# Mutating a nanobody against a Marinomonas N-acetyltransferase domain-containing protein

Target, the Marinomonas protein (possibly just one domain of it): MKSLFYTRTASTQDVLKILAFEQENKDWFLNYLPSSYLDKLDQGFIRQQIENQRDHKYYLVYSNSGVLIGRFNLYFIEEHRKVVEVVYRMDQAWIGKGIASYILKRLVAYWASSGIEEIYATTLKSNLASNKLLLKTGFKVTKRPSKPILIGDVNQETCEYVWSIEG

Starting binder, a 121-residue nanobody: QVQLVESGGGLVQAGGSLRLSCTASGYTVGDYRNAWYRQAPGKERELVAAISFAGTTSYADSVKGRFTISRDNTKNTVSLQMDSLKPEDTAVYYCNAKDYSRFLPDDDEFWGQGTQVTVSS

Predicted starting complex, target first:
Amino acid sequence: MKSLFYTRTASTQDVLKILAFEQENKDWFLNYLPSSYLDKLDQGFIRQQIENQRDHKYYLVYSNSGVLIGRFNLYFIEEHRKVVEVVYRMDQAWIGKGIASYILKRLVAYWASSGIEEIYATTLKSNLASNKLLLKTGFKVTKRPSKPILIGDVNQETCEYVWSIEG
Amino acid sequence: QVQLVESGGGLVQAGGSLRLSCTASGYTVGDYRNAWYRQAPGKERELVAAISFAGTTSYADSVKGRFTISRDNTKNTVSLQMDSLKPEDTAVYYCNAKDYSRFLPDDDEFWGQGTQVTVSS
Repeated sequence: MKSLFYTRTASTQDVLKILAFEQENKDWFLNYLPSSYLDKLDQGFIRQQIENQRDHKYYLVYSNSGVLIGRFNLYFIEEHRKVVEVVYRMDQAWIGKGIASYILKRLVAYWASSGIEEIYATTLKSNLASNKLLLKTGFKVTKRPSKPILIGDVNQETCEYVWSIEG
Repeated sequence: QVQLVESGGGLVQAGGSLRLSCTASGYTVGDYRNAWYRQAPGKERELVAAISFAGTTSYADSVKGRFTISRDNTKNTVSLQMDSLKPEDTAVYYCNAKDYSRFLPDDDEFWGQGTQVTVSS
């Protein structure tokens, strides 16, 4: 598995591949994300976010054949840069193959080695694959009250997870 | 109604100590990332110390080893113990609470009114 995929930080040469990834998977992602998040992902917005990475860092997962198959976006919650949130998604055709688990485990180790001490992630309670992925990679459900999110016309419950360097 | 009330500021000689306290009402401090910021005259507001939802603390380099942030969920307070104070620590100190998530559309953020700390040489 380790030689089948590679990760790298996003640069401006990735803009068109990211746009295509988002456009090709939009209907799939609308099951899990508000349309307002997806509608703003045009070429100009993506380029701006890559060019201005002060409060975030985008990690991309490519197959060995150069197909973009996943995004793992890191957002710094505070200026001391020890606490982050990760927002991630995979191409629909690559789900259920253990790839996301393998990649996330490696990214968490890398981020921890870079000084990150806590990583938060939020997913829909109904997204069983995402909940299983987070548990499998060492995240724990937080005890904070969850907040619902509107997906289409339906308020869906969320589940928040935390990974901590100390356990 | 959300309120954050700071206390414990004042005048102190260099080398002395102060303990700032921020008491919250209308929310539970343990559900938020809590922080102390400061702003000296003519300077931008800077993050001094933070404590995450899960309890991870962080500090500005200028205060490491001298300041300690803590949270008491029973009293619903966030505190900043400030030891070995220097004239450079003179500023208005603000407590802050923030519920941040890029996945969720709404973030809460609350600020106290500020308390003056003056360190004389």

The site ran across several target strands, including Glu85, Glu118 and Tyr120, and the loops around Glu79 and Arg144. Both chains are numbered sequentially, without an antibody numbering scheme. Nothing here was measured: all structures and binding effects are computational predictions. Each variant was built on the current lead, initially the starting binder.

## CDR3 and the CDR2 edge

The first variant combined F103N and L104N in CDR3. Binder Phe103 had rested against target Leu33, Thr122, Thr123, Leu124 and Ile149, with Leu104 against target Lys147. Next to the starting binder, it was predicted to bind far worse. No reliable pose emerged. Small polar amides probably suited this largely nonpolar patch poorly, though the mutations' effects could not be separated.

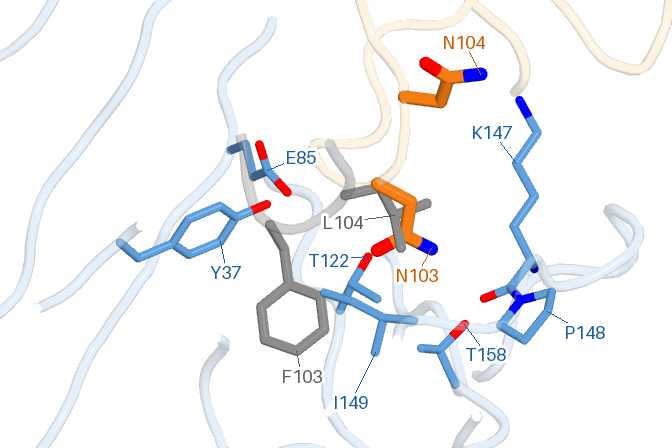
F103N and L104N overlaid on the earlier pose near target Thr122, Lys147 and Ile149, with old side chains gray, new ones orange and target residues blue. Only one of the repeated predictions is pictured each time, with dashes for its possible hydrogen bonds; some don't hold up in repeat predictions, and the text doesn't count them.

T56H changed a CDR2 threonine that lay against target Glu117 and Glu118, hydrogen bonding to Glu118 through both backbone and side chain. Predicted affinity fell sharply relative to the current lead. His56 bonded to Glu117 instead, and binder Ser58 stopped packing against target His80 and Lys82. The larger ring may have disturbed a closely fitted edge.

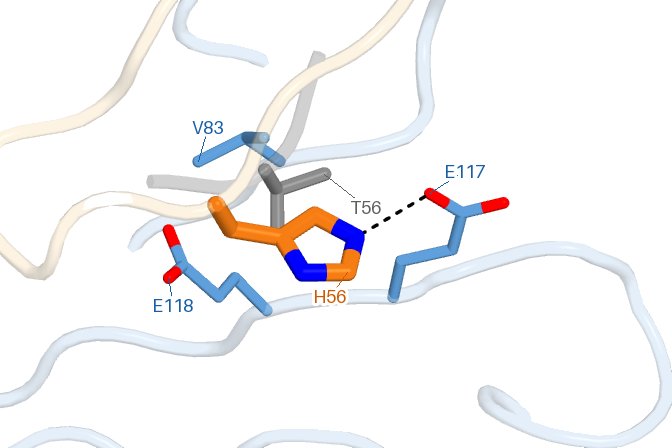
T56H beside target Val83, Glu117 and Glu118.

P105G removed a CDR3 proline that touched target Ile149. In the prediction, this binder outperformed the current lead and replaced it. Gly105 had no stable contact itself, but binder Phe103 gained a backbone hydrogen bond to target Glu85 while leaving Leu124, and binder Asp106 formed a salt bridge with target Lys147. Glycine's flexibility plausibly let the loop settle better.

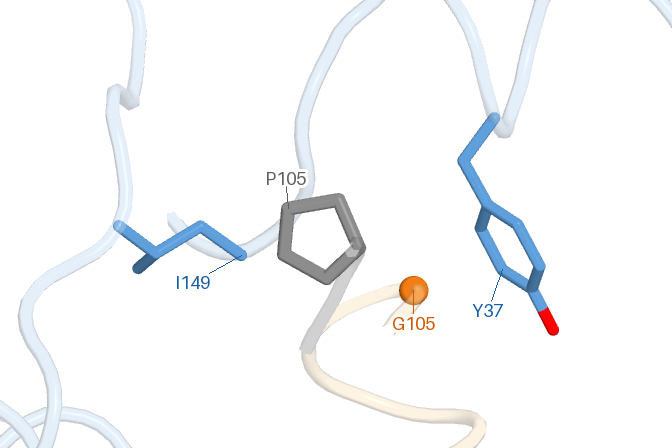
P105G near target Tyr37 and Ile149.

T56K again replaced the threonine bonded to target Glu118. The variant lost predicted affinity. Lys56 lay against Glu117 and Glu118 without forming a salt bridge or keeping the hydrogen bond. As with histidine, losing the short hydroxyl's bond seemed to matter, and a complementary charge did not compensate.

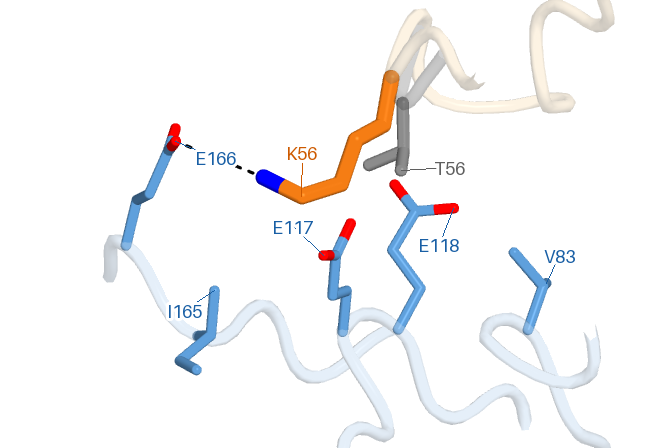
T56K beside target Glu117 and Glu118.

Y100F and S101F came together in CDR3, where Tyr100 touched target Ile77 and Ser101 hydrogen bonded to target Glu85. On this prediction, the pair would make binding much weaker. The model found no dependable pose. I suspect S101F, which exchanged a small hydrogen bond donor for a bulky ring beside a carboxylate, but neither mutation was tested alone.

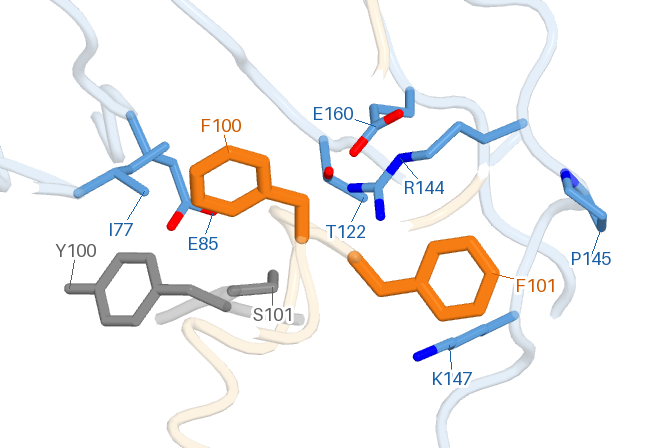
Y100F and S101F overlaid on the earlier pose near target Ile77 and Glu85.

## CDR2 across the strands and the His80 loop

F53E was paired with T57Y. Binder Phe53 had leaned on target Tyr120 and Arg144, while Thr57 only grazed target Lys82. Compared with the current lead, the modelled binding was far worse. The pose was too uncertain to read. Losing the aromatic surface at 53, adding bulk at 57, or both could have been responsible.

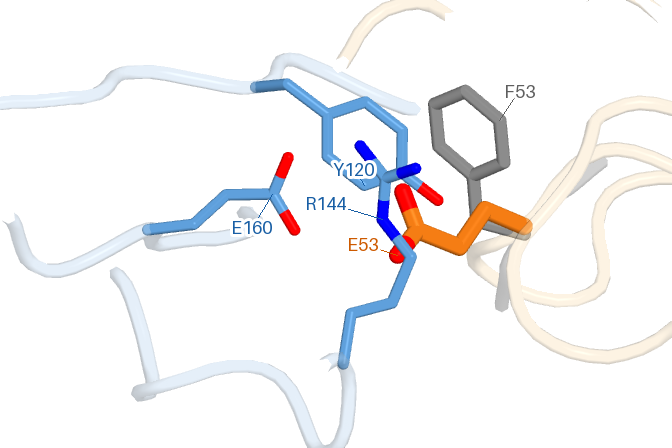
F53E overlaid on the earlier pose near target Tyr120, Arg144 and Glu160.

S58W replaced a CDR2 serine that hydrogen bonded to target His80 and nestled against His80 and Lys82. Computed affinity dropped steeply. This variant could not be placed confidently either, but the single mutation suggested that tryptophan was too large here, besides lacking the serine hydroxyl.

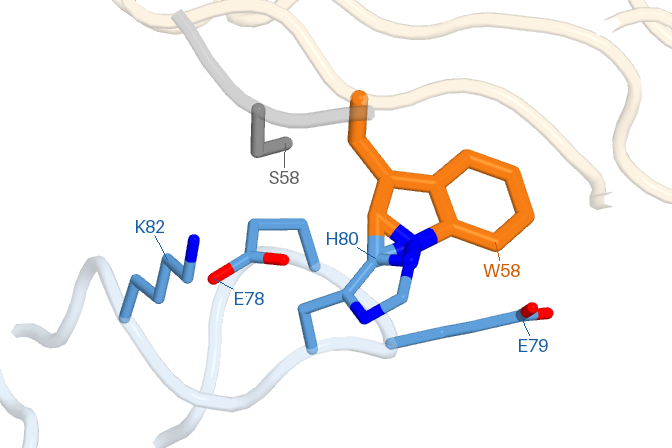
S58W by target Glu79, His80 and Lys82.

## CDR3 beside Ile77 and Ile149

Y100M swapped out the binder tyrosine next to target Ile77. The variant was predicted to perform about like the current lead, which stayed in place. Met100 only brushed target Phe76, Ile77 and Glu85, so the tyrosine's ring and hydroxyl appeared dispensable.

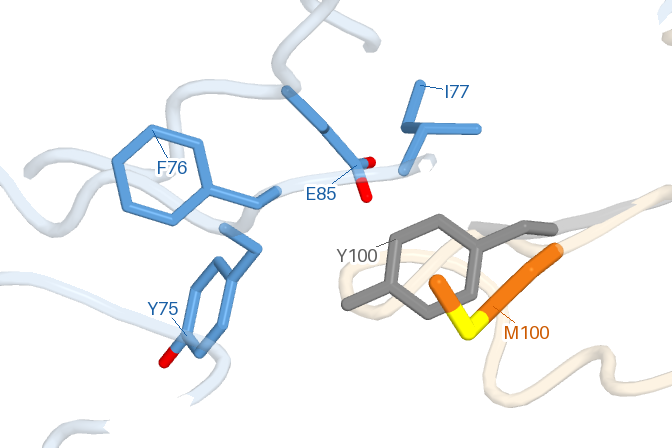
Y100M near target Phe76, Ile77 and Glu85.

L104D put an acid in place of the binder leucine, which now rested on target Lys147 and Ile149. The variant lost a great deal of predicted affinity. Asp104 merely skimmed target Pro34. Binder Ser101 lost its bond to target Glu85, and binder Asp108 took over from Asp106 as the partner of target Lys147. Leucine's nonpolar packing had probably helped hold the loop in position.

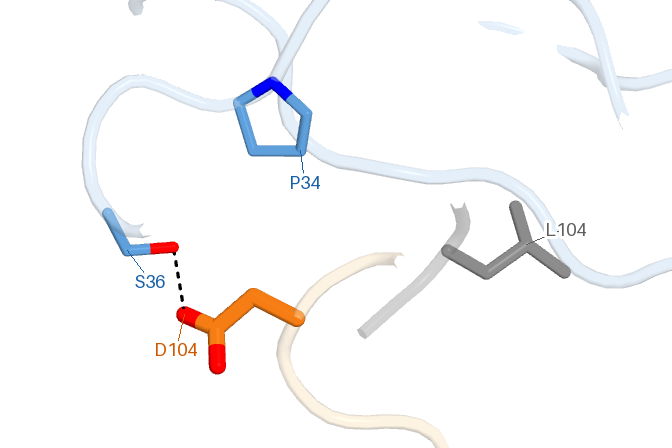
L104D near target Pro34 and Ser36, with the previous binder overlaid on the new pose.

## CDR1 at Arg144, with CDR2 partners

D31L in CDR1 came with S52N in CDR2. Binder Asp31 made a backbone hydrogen bond to target Arg144, and Ser52 bonded to target Glu118. On this prediction, binding would be much weaker. No trustworthy pose was obtained. Asparagine may have fitted poorly beside Glu118, but the leucine could also have contributed.

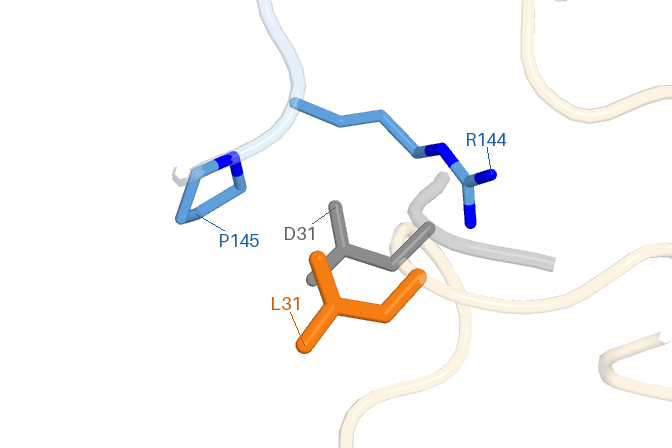
D31L beside target Arg144 and Pro145.

D31Y changed only the aspartate whose backbone bonded to target Arg144. Next to the current lead, it was predicted to bind better, and it became the new lead. Tyr31 kept that bond and packed against Arg144 and Pro145, while binder Arg33 gained a salt bridge to target Glu78. A flat ring likely suited the arginine and proline surfaces better than a short acid did.

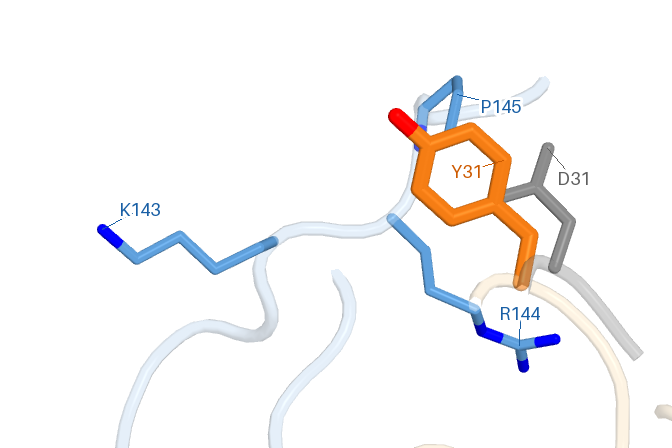
D31Y beside target Lys143, Arg144 and Pro145.

Y31V and T56H then replaced that tyrosine, with its packing on target Arg144 and Pro145, and the threonine bonded to target Glu118. Predicted affinity decreased. Val31 retained only the backbone bond, and His56 again bonded to Glu117 rather than Glu118. Either could have hurt. The contacts did not explain why the drop was milder than for T56H alone on the starting binder.

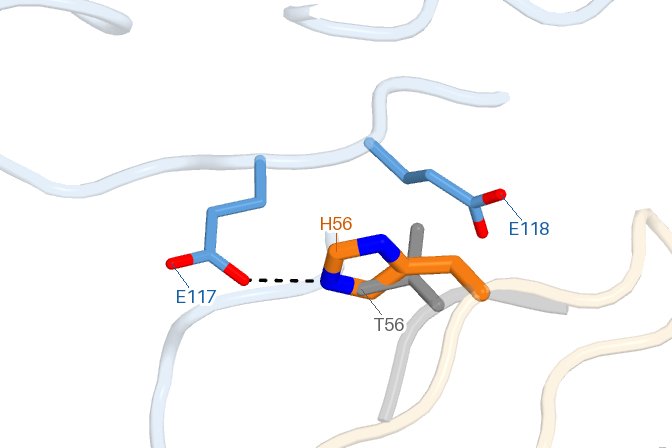
T56H beside target Glu117 and Glu118.

## CDR3 between Ile77 and Lys147

Y100I was combined with D106Y. By then binder Tyr100 made only glancing contact with target Ile77 and Glu85, while Asp106 formed a salt bridge with target Lys147. This binder outperformed the current lead in the prediction, and both mutations were carried forward. Ile100 packed against Ile77, and Tyr106 lay against Lys147. Better nonpolar contact at either position may have outweighed the lost charge pair.

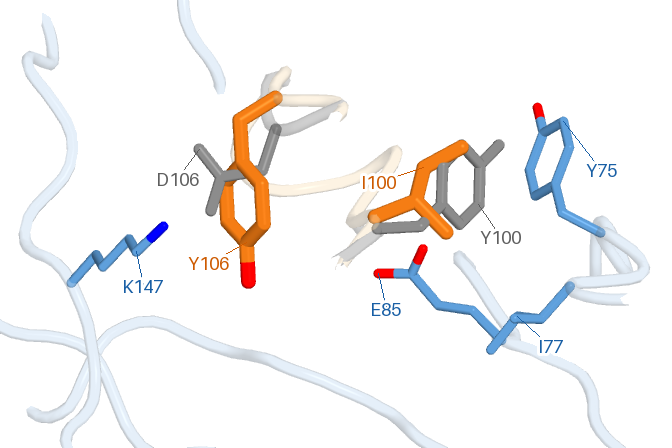
Y100I and D106Y with target Tyr75, Ile77, Glu85 and Lys147.

## CDR2 around Tyr120

A54L enlarged a binder alanine whose backbone hydrogen bonded to target Tyr120. The variant roughly kept its predicted affinity and was not adopted. Leu54 reached target Glu118 and Val162, but the backbone bond disappeared and binder Phe53 lost contact with target Thr142 and Lys143. The gains and losses apparently cancelled.

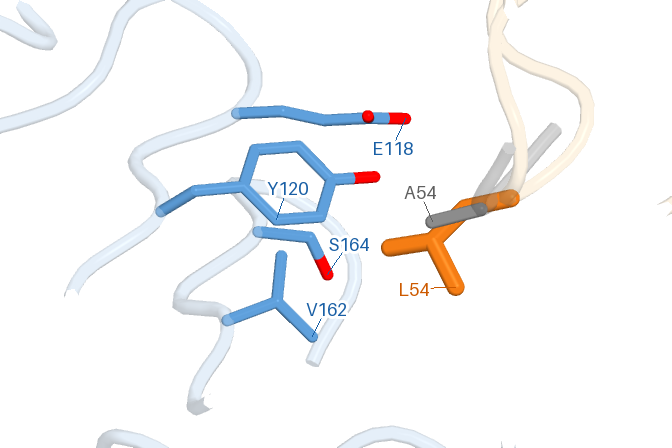
A54L among target Glu118, Tyr120 and Val162.

F53E, on its own, replaced the binder ring spanning target Tyr120, Thr142, Lys143 and Arg144. On this prediction, it would make binding weaker. Glu53 hydrogen bonded to Tyr120 and touched Arg144 without forming a salt bridge. Broad aromatic coverage seemed to be worth more than the new polar contact.

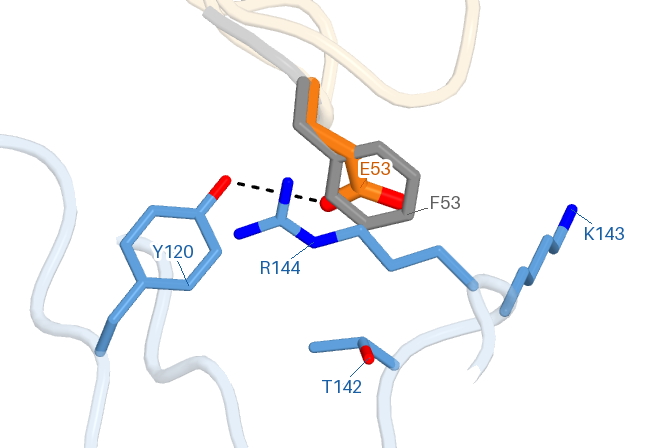
F53E near target Tyr120, Thr142, Lys143 and Arg144.

## The whole interface

The best design carried D31Y, Y100I, P105G and D106Y. It was predicted to bind far better than the starting nanobody, with a confidently modelled interface.

Its sequence: QVQLVESGGGLVQAGGSLRLSCTASGYTVGYYRNAWYRQAPGKERELVAAISFAGTTSYADSVKGRFTISRDNTKNTVSLQMDSLKPEDTAVYYCNAKDISRFLGYDDEFWGQGTQVTVSS

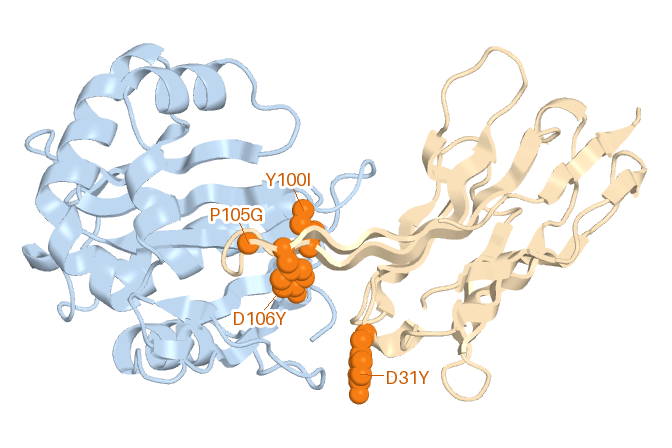
The final complex, with the target pale blue, the binder pale orange and side chains that differ from the start shown as orange spheres.

For this target, the predictions favored a nonpolar CDR3 core: binder Phe103 against target Leu33, Val87, Thr122 and Thr123, and Leu104 against Thr122, Ile149 and Thr158. A flexible Gly105 followed, and the backbones of these residues ended up bonded to target Tyr37. Binder Ile100 and Tyr106 were favored as a pair, with Asp108 supplying a salt bridge to target Lys147. Around target Arg144, aromatic rings were preferred at binder positions 31 and 53.

The polar contacts favored small hydroxyl side chains: binder Thr56 at target Glu118 and Ser58 at His80, and probably Ser52 at Glu118 and Ser101 at Glu85, which were only changed in pairs. Binder Asp99 at target Arg144, Arg102 at Tyr75 and Glu85, and framework Tyr37 and Leu47 on the target's Glu79 and His80 loop also formed part of the interface but went untested. The predictions argued against bulk at binder positions 56 and 58, and against introducing a charge at 53, 56 or 104 simply because an opposite charge lay nearby.